The antibody covers a patch of a bacterial DUF3850 domain-containing protein made mostly of loops, where acidic side chains lie among aromatic ones. All structures and binding effects described here are computed, not measured.

Target: MARHELKILPQYFDAQLSGAKPFEVRCFDRDYQVGDEILLREIHPPYNVARPGAYTGRTILLIITYLLSGHDFEGIATGYVVLGTKFIAEAVSPNETKN

Starting antibody: VH: EVQLQESGPSLVKPSQTLSLTCSVTGDSVSNREWSWIRKFPGNKLEYMGYILSSGRTYYHPSLKSRISITRDTSKNQYYLQLNSVTTEDTATYYCARGNLDYWGQGTSVTVSS VL: DIVLTQSPATLSVTPGDSVSLSCRASQSSTKKAHWYQQKSHESPRLLIKYTNKLESGIPSRFSGSGSGTDFTLSINSVETEDFGMYFCQQWRGPAATFGGGTKLEIK

The predicted pose of the binder on its target:
Amino acid sequence: MARHELKILPQYFDAQLSGAKPFEVRCFDRDYQVGDEILLREIHPPYNVARPGAYTGRTILLIITYLLSGHDFEGIATGYVVLGTKFIAEAVSPNETKN
Amino acid sequence: EVQLQESGPSLVKPSQTLSLTCSVTGDSVSNREWSWIRKFPGNKLEYMGYILSSGRTYYHPSLKSRISITRDTSKNQYYLQLNSVTTEDTATYYCARGNLDYWGQGTSVTVSS
Amino acid sequence: DIVLTQSPATLSVTPGDSVSLSCRASQSSTKKAHWYQQKSHESPRLLIKYTNKLESGIPSRFSGSGSGTDFTLSINSVETEDFGMYFCQQWRGPAATFGGGTKLEIK
Repeated sequence: MARHELKILPQYFDAQLSGAKPFEVRCFDRDYQVGDEILLREIHPPYNVARPGAYTGRTILLIITYLLSGHDFEGIATGYVVLGTKFIAEAVSPNETKN
Repeated sequence: EVQLQESGPSLVKPSQTLSLTCSVTGDSVSNREWSWIRKFPGNKLEYMGYILSSGRTYYHPSLKSRISITRDTSKNQYYLQLNSVTTEDTATYYCARGNLDYWGQGTSVTVSS
Repeated sequence: DIVLTQSPATLSVTPGDSVSLSCRASQSSTKKAHWYQQKSHESPRLLIKYTNKLESGIPSRFSGSGSGTDFTLSINSVETEDFGMYFCQQWRGPAATFGGGTKLEIK
């Protein structure tokens, strides 16, 4: 079991948190496997004037429940993967939200 | 028609860096996954890694400390660097499109003093 | 680590024979298998993708089947241009894994 740390924009963070988006579409640049954890770390958008790209302090912990690779499914671009996810926990980091 | 062509040295000395170029026509290196594969004497194929349209890479764990795959989208080329080569890196090197549907002709590389 | 074991290592046939080449994965999965032909002094050529889908331009005498651990490439009525090496491949994680190959040769 591995834990993958990934960045996410606020609108998609909220969609994961609400249950509307129980999946992630990511570059297959690491060996994701079913049962691995994903730590989604919310960032401010790059066009944010005050803190572009900085972590907001909100995180979601997910577990990968399903993996559909572009290498094995013709309708998904090669090098990309769809990760089915299950919500485990939400947290806010005090150090990243001080300012 | 999509075509890939490898170029680079056919002979490299041990401990040096192997550098290869893949020139692509009929498709864009900025739009797909682009791979390097090698074939050892004895017909064993080894997948080395890829570069994605985003510029992100994946490297086979056995090569991770020594391999670099880069691209130049203005030249429509992508590149392999393999550092600190030994005679065990002697192989035919292929570039290939991400679903391995188009391969280059291959370039034979010998690592020898 | 996943190993793809191809058998037989060498298959000697007469043109016109129909043959099947085996690829066995060391672990069962829902993953598809892909098949490549490589003739002497040529690069590999994709024949079959996703276990049973014929690549464009490949003769219909080639077909593929299988699931789980067992995958098969079939050639109905081998032609003289079919002699060479055949490799199976699966994507496991982000990487391709290749079988050791089957050499198809004239009897």

Numbering is sequential along each chain. Antibody residues are marked VH or VL, and unmarked residues are the target's. Initially, VH CDR-H2 covers Cys27 to Asp29 and Gly79 to Tyr80, while VL meets Asp72 to Glu74 and Phe28 to Asp31. His71 lies between the chains. The starting antibody is the first lead.

## Trial 1: VH 54 and 57

VH Ser54Glu and Thr57Tyr alter CDR-H2, where the serine grazes Cys27 and Tyr80 and the threonine grazes Asp29. Predicted binding verdict: improved. Both mutations carry forward.

Neither new side chain makes firm contact, so the benefit may be indirect. VH Arg56 loses its salt bridge to Asp29 but escapes the like charge of Arg30, and VH Tyr50 gains contact with Gly79.

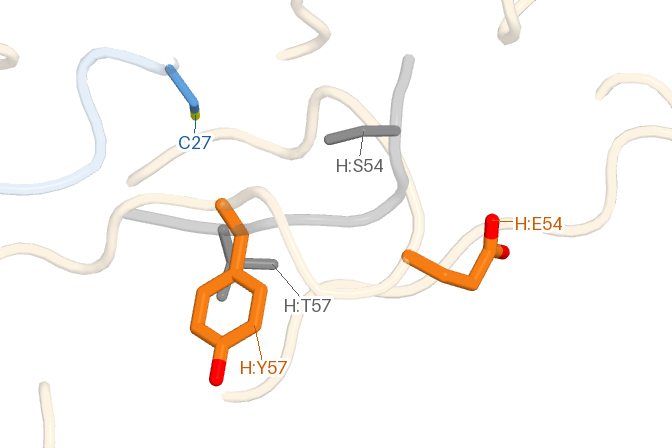
VH Ser54Glu and Thr57Tyr near Cys27, with old side chains gray, new ones orange and target residues blue. Only one of the repeated predictions is pictured each time, with dashes for its possible hydrogen bonds; the text goes by what most predictions agree on, which may be fewer bonds.

## Trial 2: VH 56 and 98, VL 94

VH Arg56Phe, VH Gly98Leu and VL Pro94His replace an arginine against Cys27, a glycine skimming Thr78, and a CDR-L3 proline against Phe28, Arg30 and Asp31. The change is predicted to hurt binding greatly.

No reliable bound arrangement emerges, so contacts cannot identify the cause.

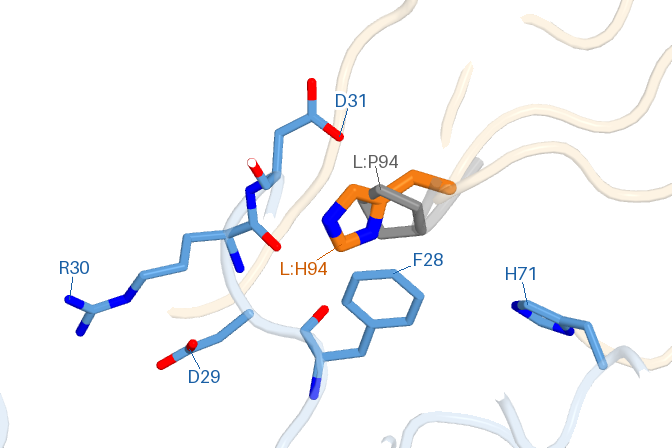
VL Pro94His beside target residues Phe28 to Asp31 and His71.

## Trial 3: VH 33 and 52

VH Glu33Pro accompanies Leu52Asp. The CDR-H1 glutamate hydrogen-bonds to His71 and the Gly79 backbone and touches Thr78, while the leucine covers Cys27, Gly79 and Tyr80. Expected effect on affinity: detrimental.

The proline keeps only Thr78, and the aspartate scarcely reaches Cys27. Losing His71 contact and placing charge against an uncharged patch could both contribute.

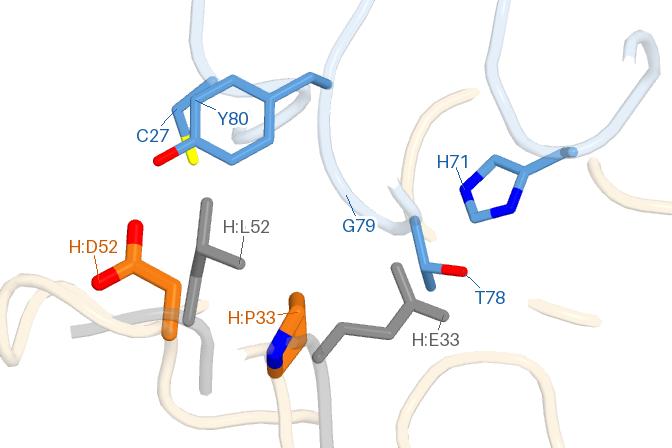
VH Glu33Pro and Leu52Asp with Cys27, His71 and Thr78 to Tyr80.

## Trial 4: VH 57, VL 94

VH Tyr57Phe removes the hydroxyl from a ring brushing Cys27 and Asp29, and VL Pro94Arg replaces the proline against Phe28, Arg30 and Asp31. If both are introduced, the predicted verdict for binding is impairment.

The arginine forms a salt bridge with Asp31 and a hydrogen bond to the Asp29 backbone, but VH Tyr58 leaves Asp29 and VH Phe57 makes no lasting contact. The new bonds may not repay the loss of proline's rigidity.

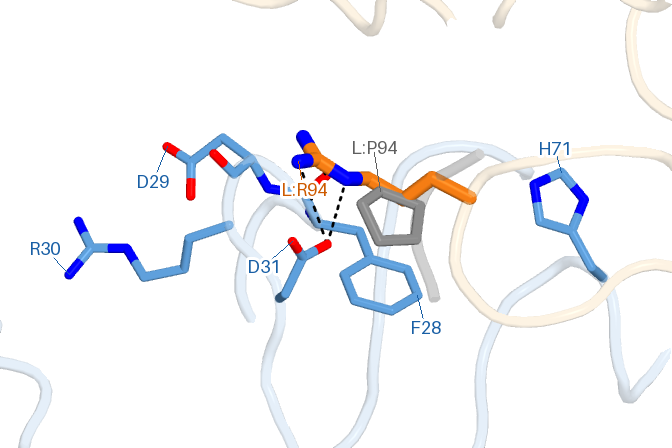
VL Pro94Arg with target residues Phe28 to Asp31 and His71.

## Trial 5: VH 57 and 99, VL 50

The mutations are VH Tyr57Glu, VH Asn99Ser and VL Tyr50Phe. The VH tyrosine brushes Cys27 and Asp29, the CDR-H3 asparagine touches His71 and hydrogen-bonds to the Gly70 backbone, and the CDR-L2 tyrosine rests against Asp72 and Glu74. Against the current lead, this variant likely loses on binding.

VL Phe50 keeps those contacts and adds Phe73. Likelier costs are the short serine, which loses Gly70 and His71, and the extra negative charge near Asp29.

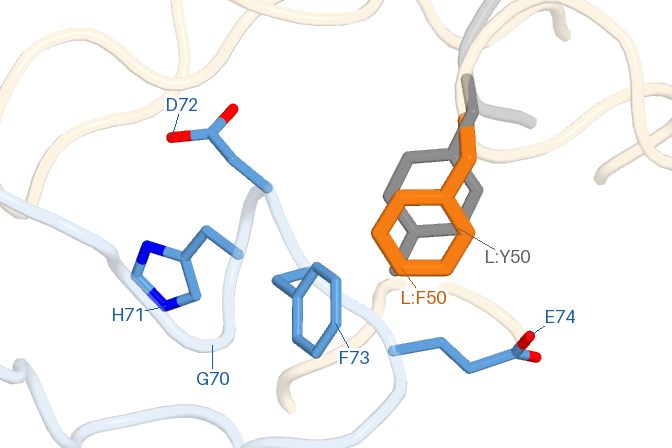
VL Tyr50Phe along the target loop from Gly70 to Glu74.

## Trial 6: VH 57 and 98

VH Tyr57Ala and Gly98Leu change residues in light contact, the first with Cys27 and Asp29, the second with Thr78. Modelled binding verdict: worsened.

The alanine has no stable contact. The leucine reaches His71 and Thr78 while VH Glu33 loses both, suggesting that the added bulk displaces a useful neighbour.

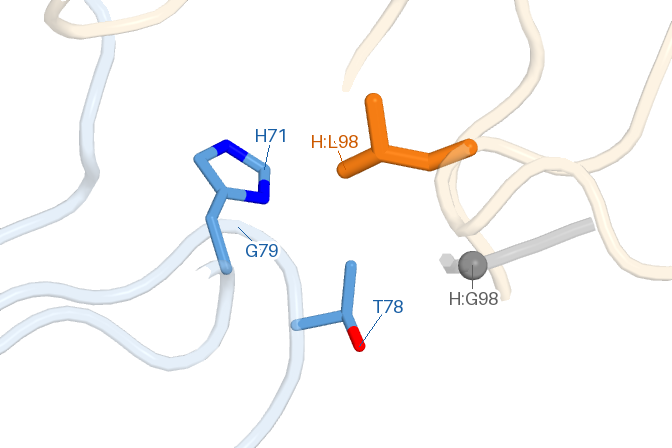
VH Gly98Leu near His71, Thr78 and Gly79.

## Trial 7: VH 33, VL 92

VH Glu33Met replaces the hydrogen-bonding partner of His71 and Gly79, and VL Arg92Lys changes a CDR-L3 residue without lasting contact. The change is predicted to be about neutral for binding, so the current lead stays.

Methionine lies against His71 and Thr78, and lysine forms a salt bridge with Asp31. These contacts may offset the lost hydrogen bonds.

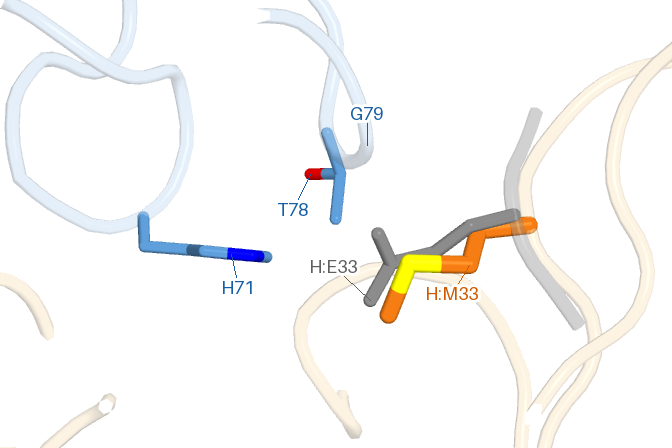
VH Glu33Met beside His71, Thr78 and Gly79.

## Trial 8: VH 53 and 56

VH Ser53Pro and Arg56Asn replace a serine now without stable contact and an arginine resting against Cys27. Expected effect on affinity: beneficial. Both join the current lead.

Proline meets Tyr80, and VH Glu54 now hydrogen-bonds to that tyrosine. Asparagine keeps Cys27 and hydrogen-bonds to Asp29. Proline may steady the loop, while a neutral amide can engage Asp29 without repelling Arg30.

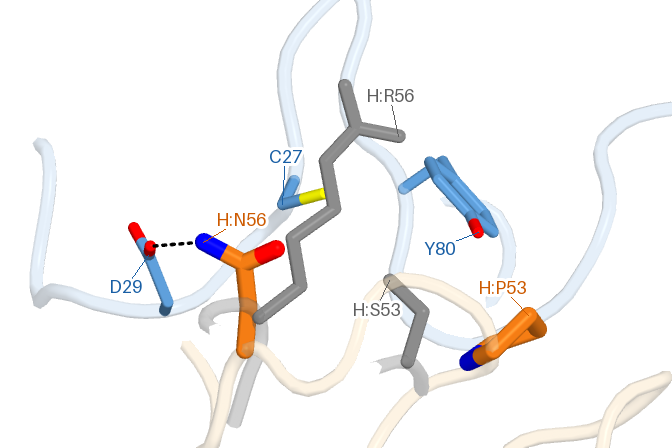
VH Ser53Pro and Arg56Asn with Cys27, Asp29 and Tyr80.

## Trial 9: VH 33, VL 33 and 95

VH Glu33Met again replaces the glutamate against His71, Thr78 and Gly79, this time with VL Ala33Val and Ala95Leu, at positions lacking stable contact. With these introduced, the predicted verdict for binding is essentially no change. None is retained.

Methionine again covers His71 and Thr78. The larger VL side chains still do not engage the target, which probably limits their effect.

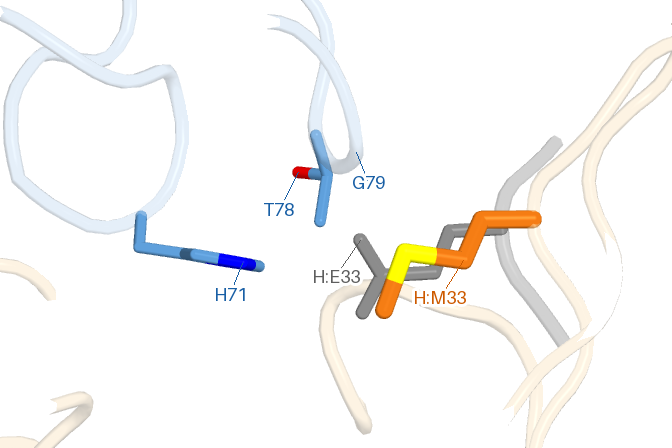
VH Glu33Met with target residues His71, Thr78 and Gly79.

## Trial 10: VH 50 and 52, VL 93

VH Tyr50Asn, VH Leu52Phe and VL Gly93Val come together. The tyrosine hydrogen-bonds to the Phe28 backbone, the leucine covers Cys27 and Gly79, and the glycine skims Phe28, Asp31 and His71. Against the current lead, this variant likely loses on binding by a wide margin.

Phenylalanine spreads onto Phe28 and Asp29, and valine meets Asp31. However, asparagine seems too short to replace the tyrosine's bond, and VH Glu33 loses packing against His71 and Thr78.

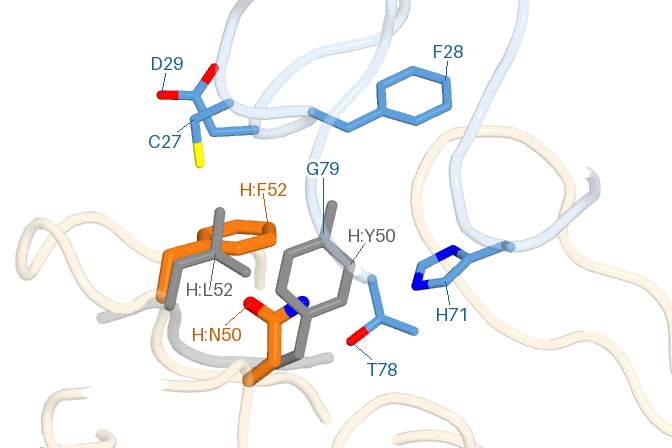
VH Tyr50Asn and Leu52Phe near Cys27 to Asp29, His71 and Gly79.

## Trial 11: VH 54, VL 91

VH Glu54Ile replaces the hydrogen-bonding partner of Tyr80, and VL Trp91Leu replaces the CDR-L3 ring against His71. Predicted binding verdict: greatly worsened.

The complex cannot be modelled with confidence. Losing either the hydrogen bond or the broad aromatic surface could be responsible.

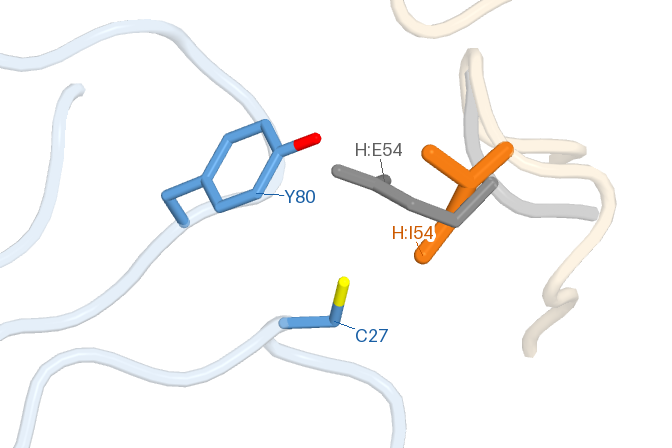
VH Glu54Ile near Cys27 and Tyr80.

## Trial 12: VH 33 and 58, VL 31

VH Glu33Met, VH Tyr58Phe and VL Lys31Gly replace the glutamate bonded to His71 and Gly79, a tyrosine against Asp29, and a CDR-L1 lysine salt-bridged to Asp72. The change is predicted to help binding, and all three carry forward.

Methionine covers His71 and Thr78, and phenylalanine keeps Asp29. The salt bridge disappears, but VL Lys32 gains a backbone hydrogen bond with Asp72, and VH Tyr50 now hydrogen-bonds to His71. Glycine may let CDR-L1 settle closer, although no mutation can be credited alone.

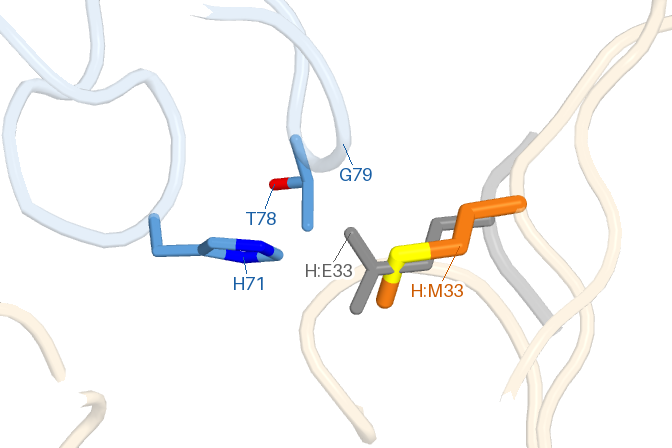
VH Glu33Met shown with His71, Thr78 and Gly79.

## Trial 13: VH 57, VL 50 and 94

VH Tyr57Ile changes a residue grazing Asp29. VL Tyr50Leu replaces the ring along Asp72 to Glu74, and VL Pro94Ala the proline against Phe28, Arg30 and Asp31. Expected effect on affinity: detrimental.

Isoleucine still only grazes Asp29. Leucine loses Phe73, and alanine loses Arg30 while forming a backbone hydrogen bond with Asp31. Reduced packing by both VL loops is a plausible cost.

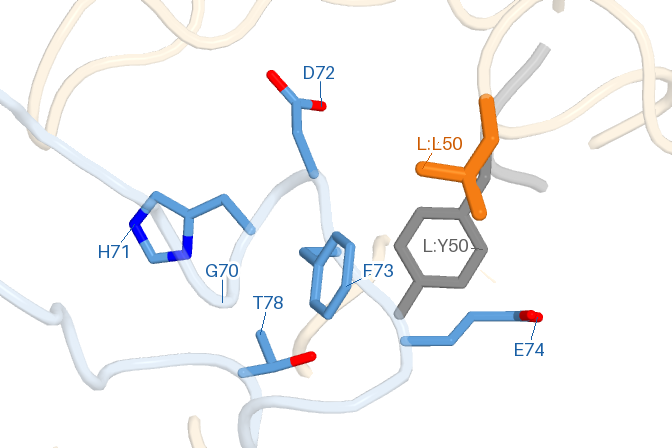
VL Tyr50Leu beside Gly70 to Glu74 and Thr78.

## Trial 14: VH 52 and 57

VH Leu52His and Tyr57Leu replace the leucine over Cys27 and Gly79 and the tyrosine grazing Asp29. If both are introduced, the predicted verdict for binding is impairment.

Leucine remains marginal, while histidine adds Tyr80 and a hydrogen bond to the Gly79 backbone. Yet VH Tyr50 lets go of His71, which may outweigh those additions.

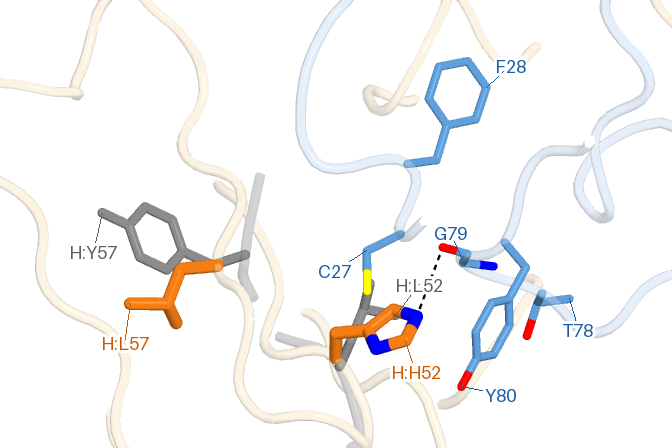
VH Leu52His and Tyr57Leu with Cys27, Phe28 and Thr78 to Tyr80.

## Trial 15: VH 56, VL 31

VH Asn56Thr replaces the amide that touches Cys27 and hydrogen-bonds to Asp29, and VL Gly31Leu enlarges a residue skimming Asp72. Against the current lead, this variant likely loses on binding.

Threonine makes only faint contact, probably for lack of reach. Leucine presses a nonpolar group against charged Asp72, and VH Tyr50 again loses His71.

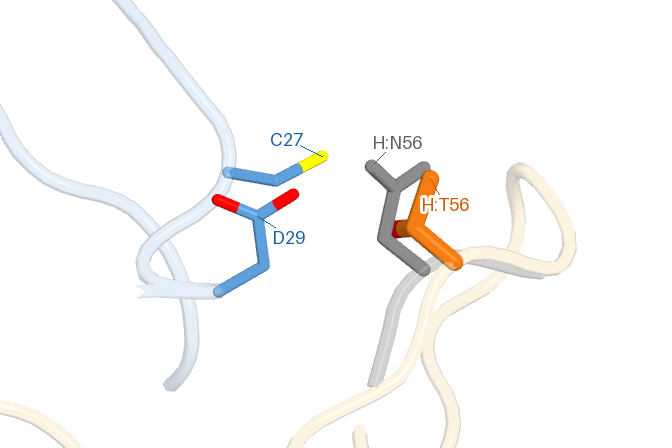
VH Asn56Thr near Cys27 and Asp29.

## Trial 16: VH 50, 52 and 98

VH Tyr50Leu, Leu52Ile and Gly98Thr replace the tyrosine linking Phe28 and His71, the leucine over Cys27 and Gly79, and the glycine skimming Thr78. Modelled binding verdict: greatly worsened.

Leucine has no hydroxyl to maintain the tyrosine's bonds, and isoleucine keeps only Cys27. Threonine meets Thr78 while VH Met33 loses His71 and Thr78, again suggesting crowding.

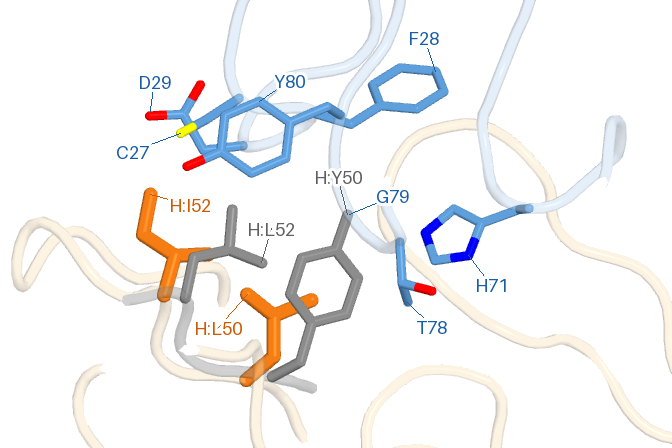
VH Tyr50Leu and Leu52Ile near Cys27, Phe28, His71 and Gly79.

## What this target wants

The best design comes from trial 12 and carries VH Glu33Met, Ser53Pro, Ser54Glu, Arg56Asn, Thr57Tyr and Tyr58Phe, plus VL Lys31Gly. It is predicted to bind far better than the starting antibody, with moderate confidence in the modelled interface.

Final antibody: VH: EVQLQESGPSLVKPSQTLSLTCSVTGDSVSNRMWSWIRKFPGNKLEYMGYILPEGNYFYHPSLKSRISITRDTSKNQYYLQLNSVTTEDTATYYCARGNLDYWGQGTSVTVSS VL: DIVLTQSPATLSVTPGDSVSLSCRASQSSTGKAHWYQQKSHESPRLLIKYTNKLESGIPSRFSGSGSGTDFTLSINSVETEDFGMYFCQQWRGPAATFGGGTKLEIK

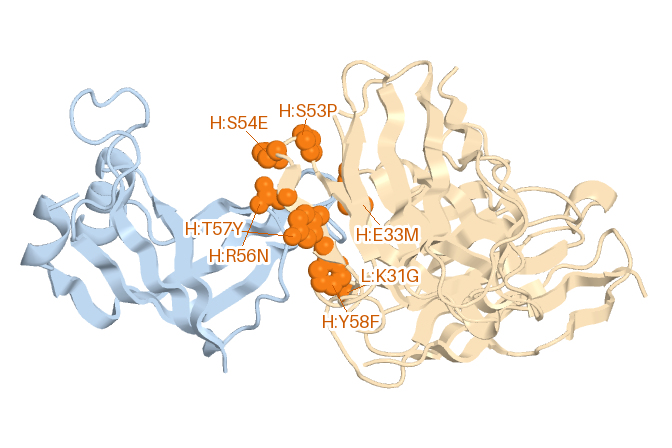
The final complex, with the target pale blue, the antibody pale orange and side chains that differ from the start as orange spheres.

Because mutations came in groups, the preferences at single positions are inferences. The predictions favor enclosing His71 with VH Tyr50, which also bonds to the Phe28 backbone, VL Trp91, and methionine or glutamate at VH 33. In CDR-H2, they favor Leu52 over Cys27 and Gly79, Glu54 bonded to Tyr80, and Asn56 and an aromatic residue at 58 against Asp29. Every variant replacing VH Tyr57 fares worse, though its faint contacts do not explain why.

Along Asp72 to Glu74, the favored arrangement has a ring at VL 50, backbone hydrogen bonds from CDR-L1, and salt bridges from VL Lys49 and Lys53 to Glu74. Compact VL Pro94 suits Phe28, Arg30 and Asp31.

The predictions discourage enlarging VH Gly98, replacing VH Leu52, shrinking the aromatic residues around His71, and adding contacts at the expense of established ones.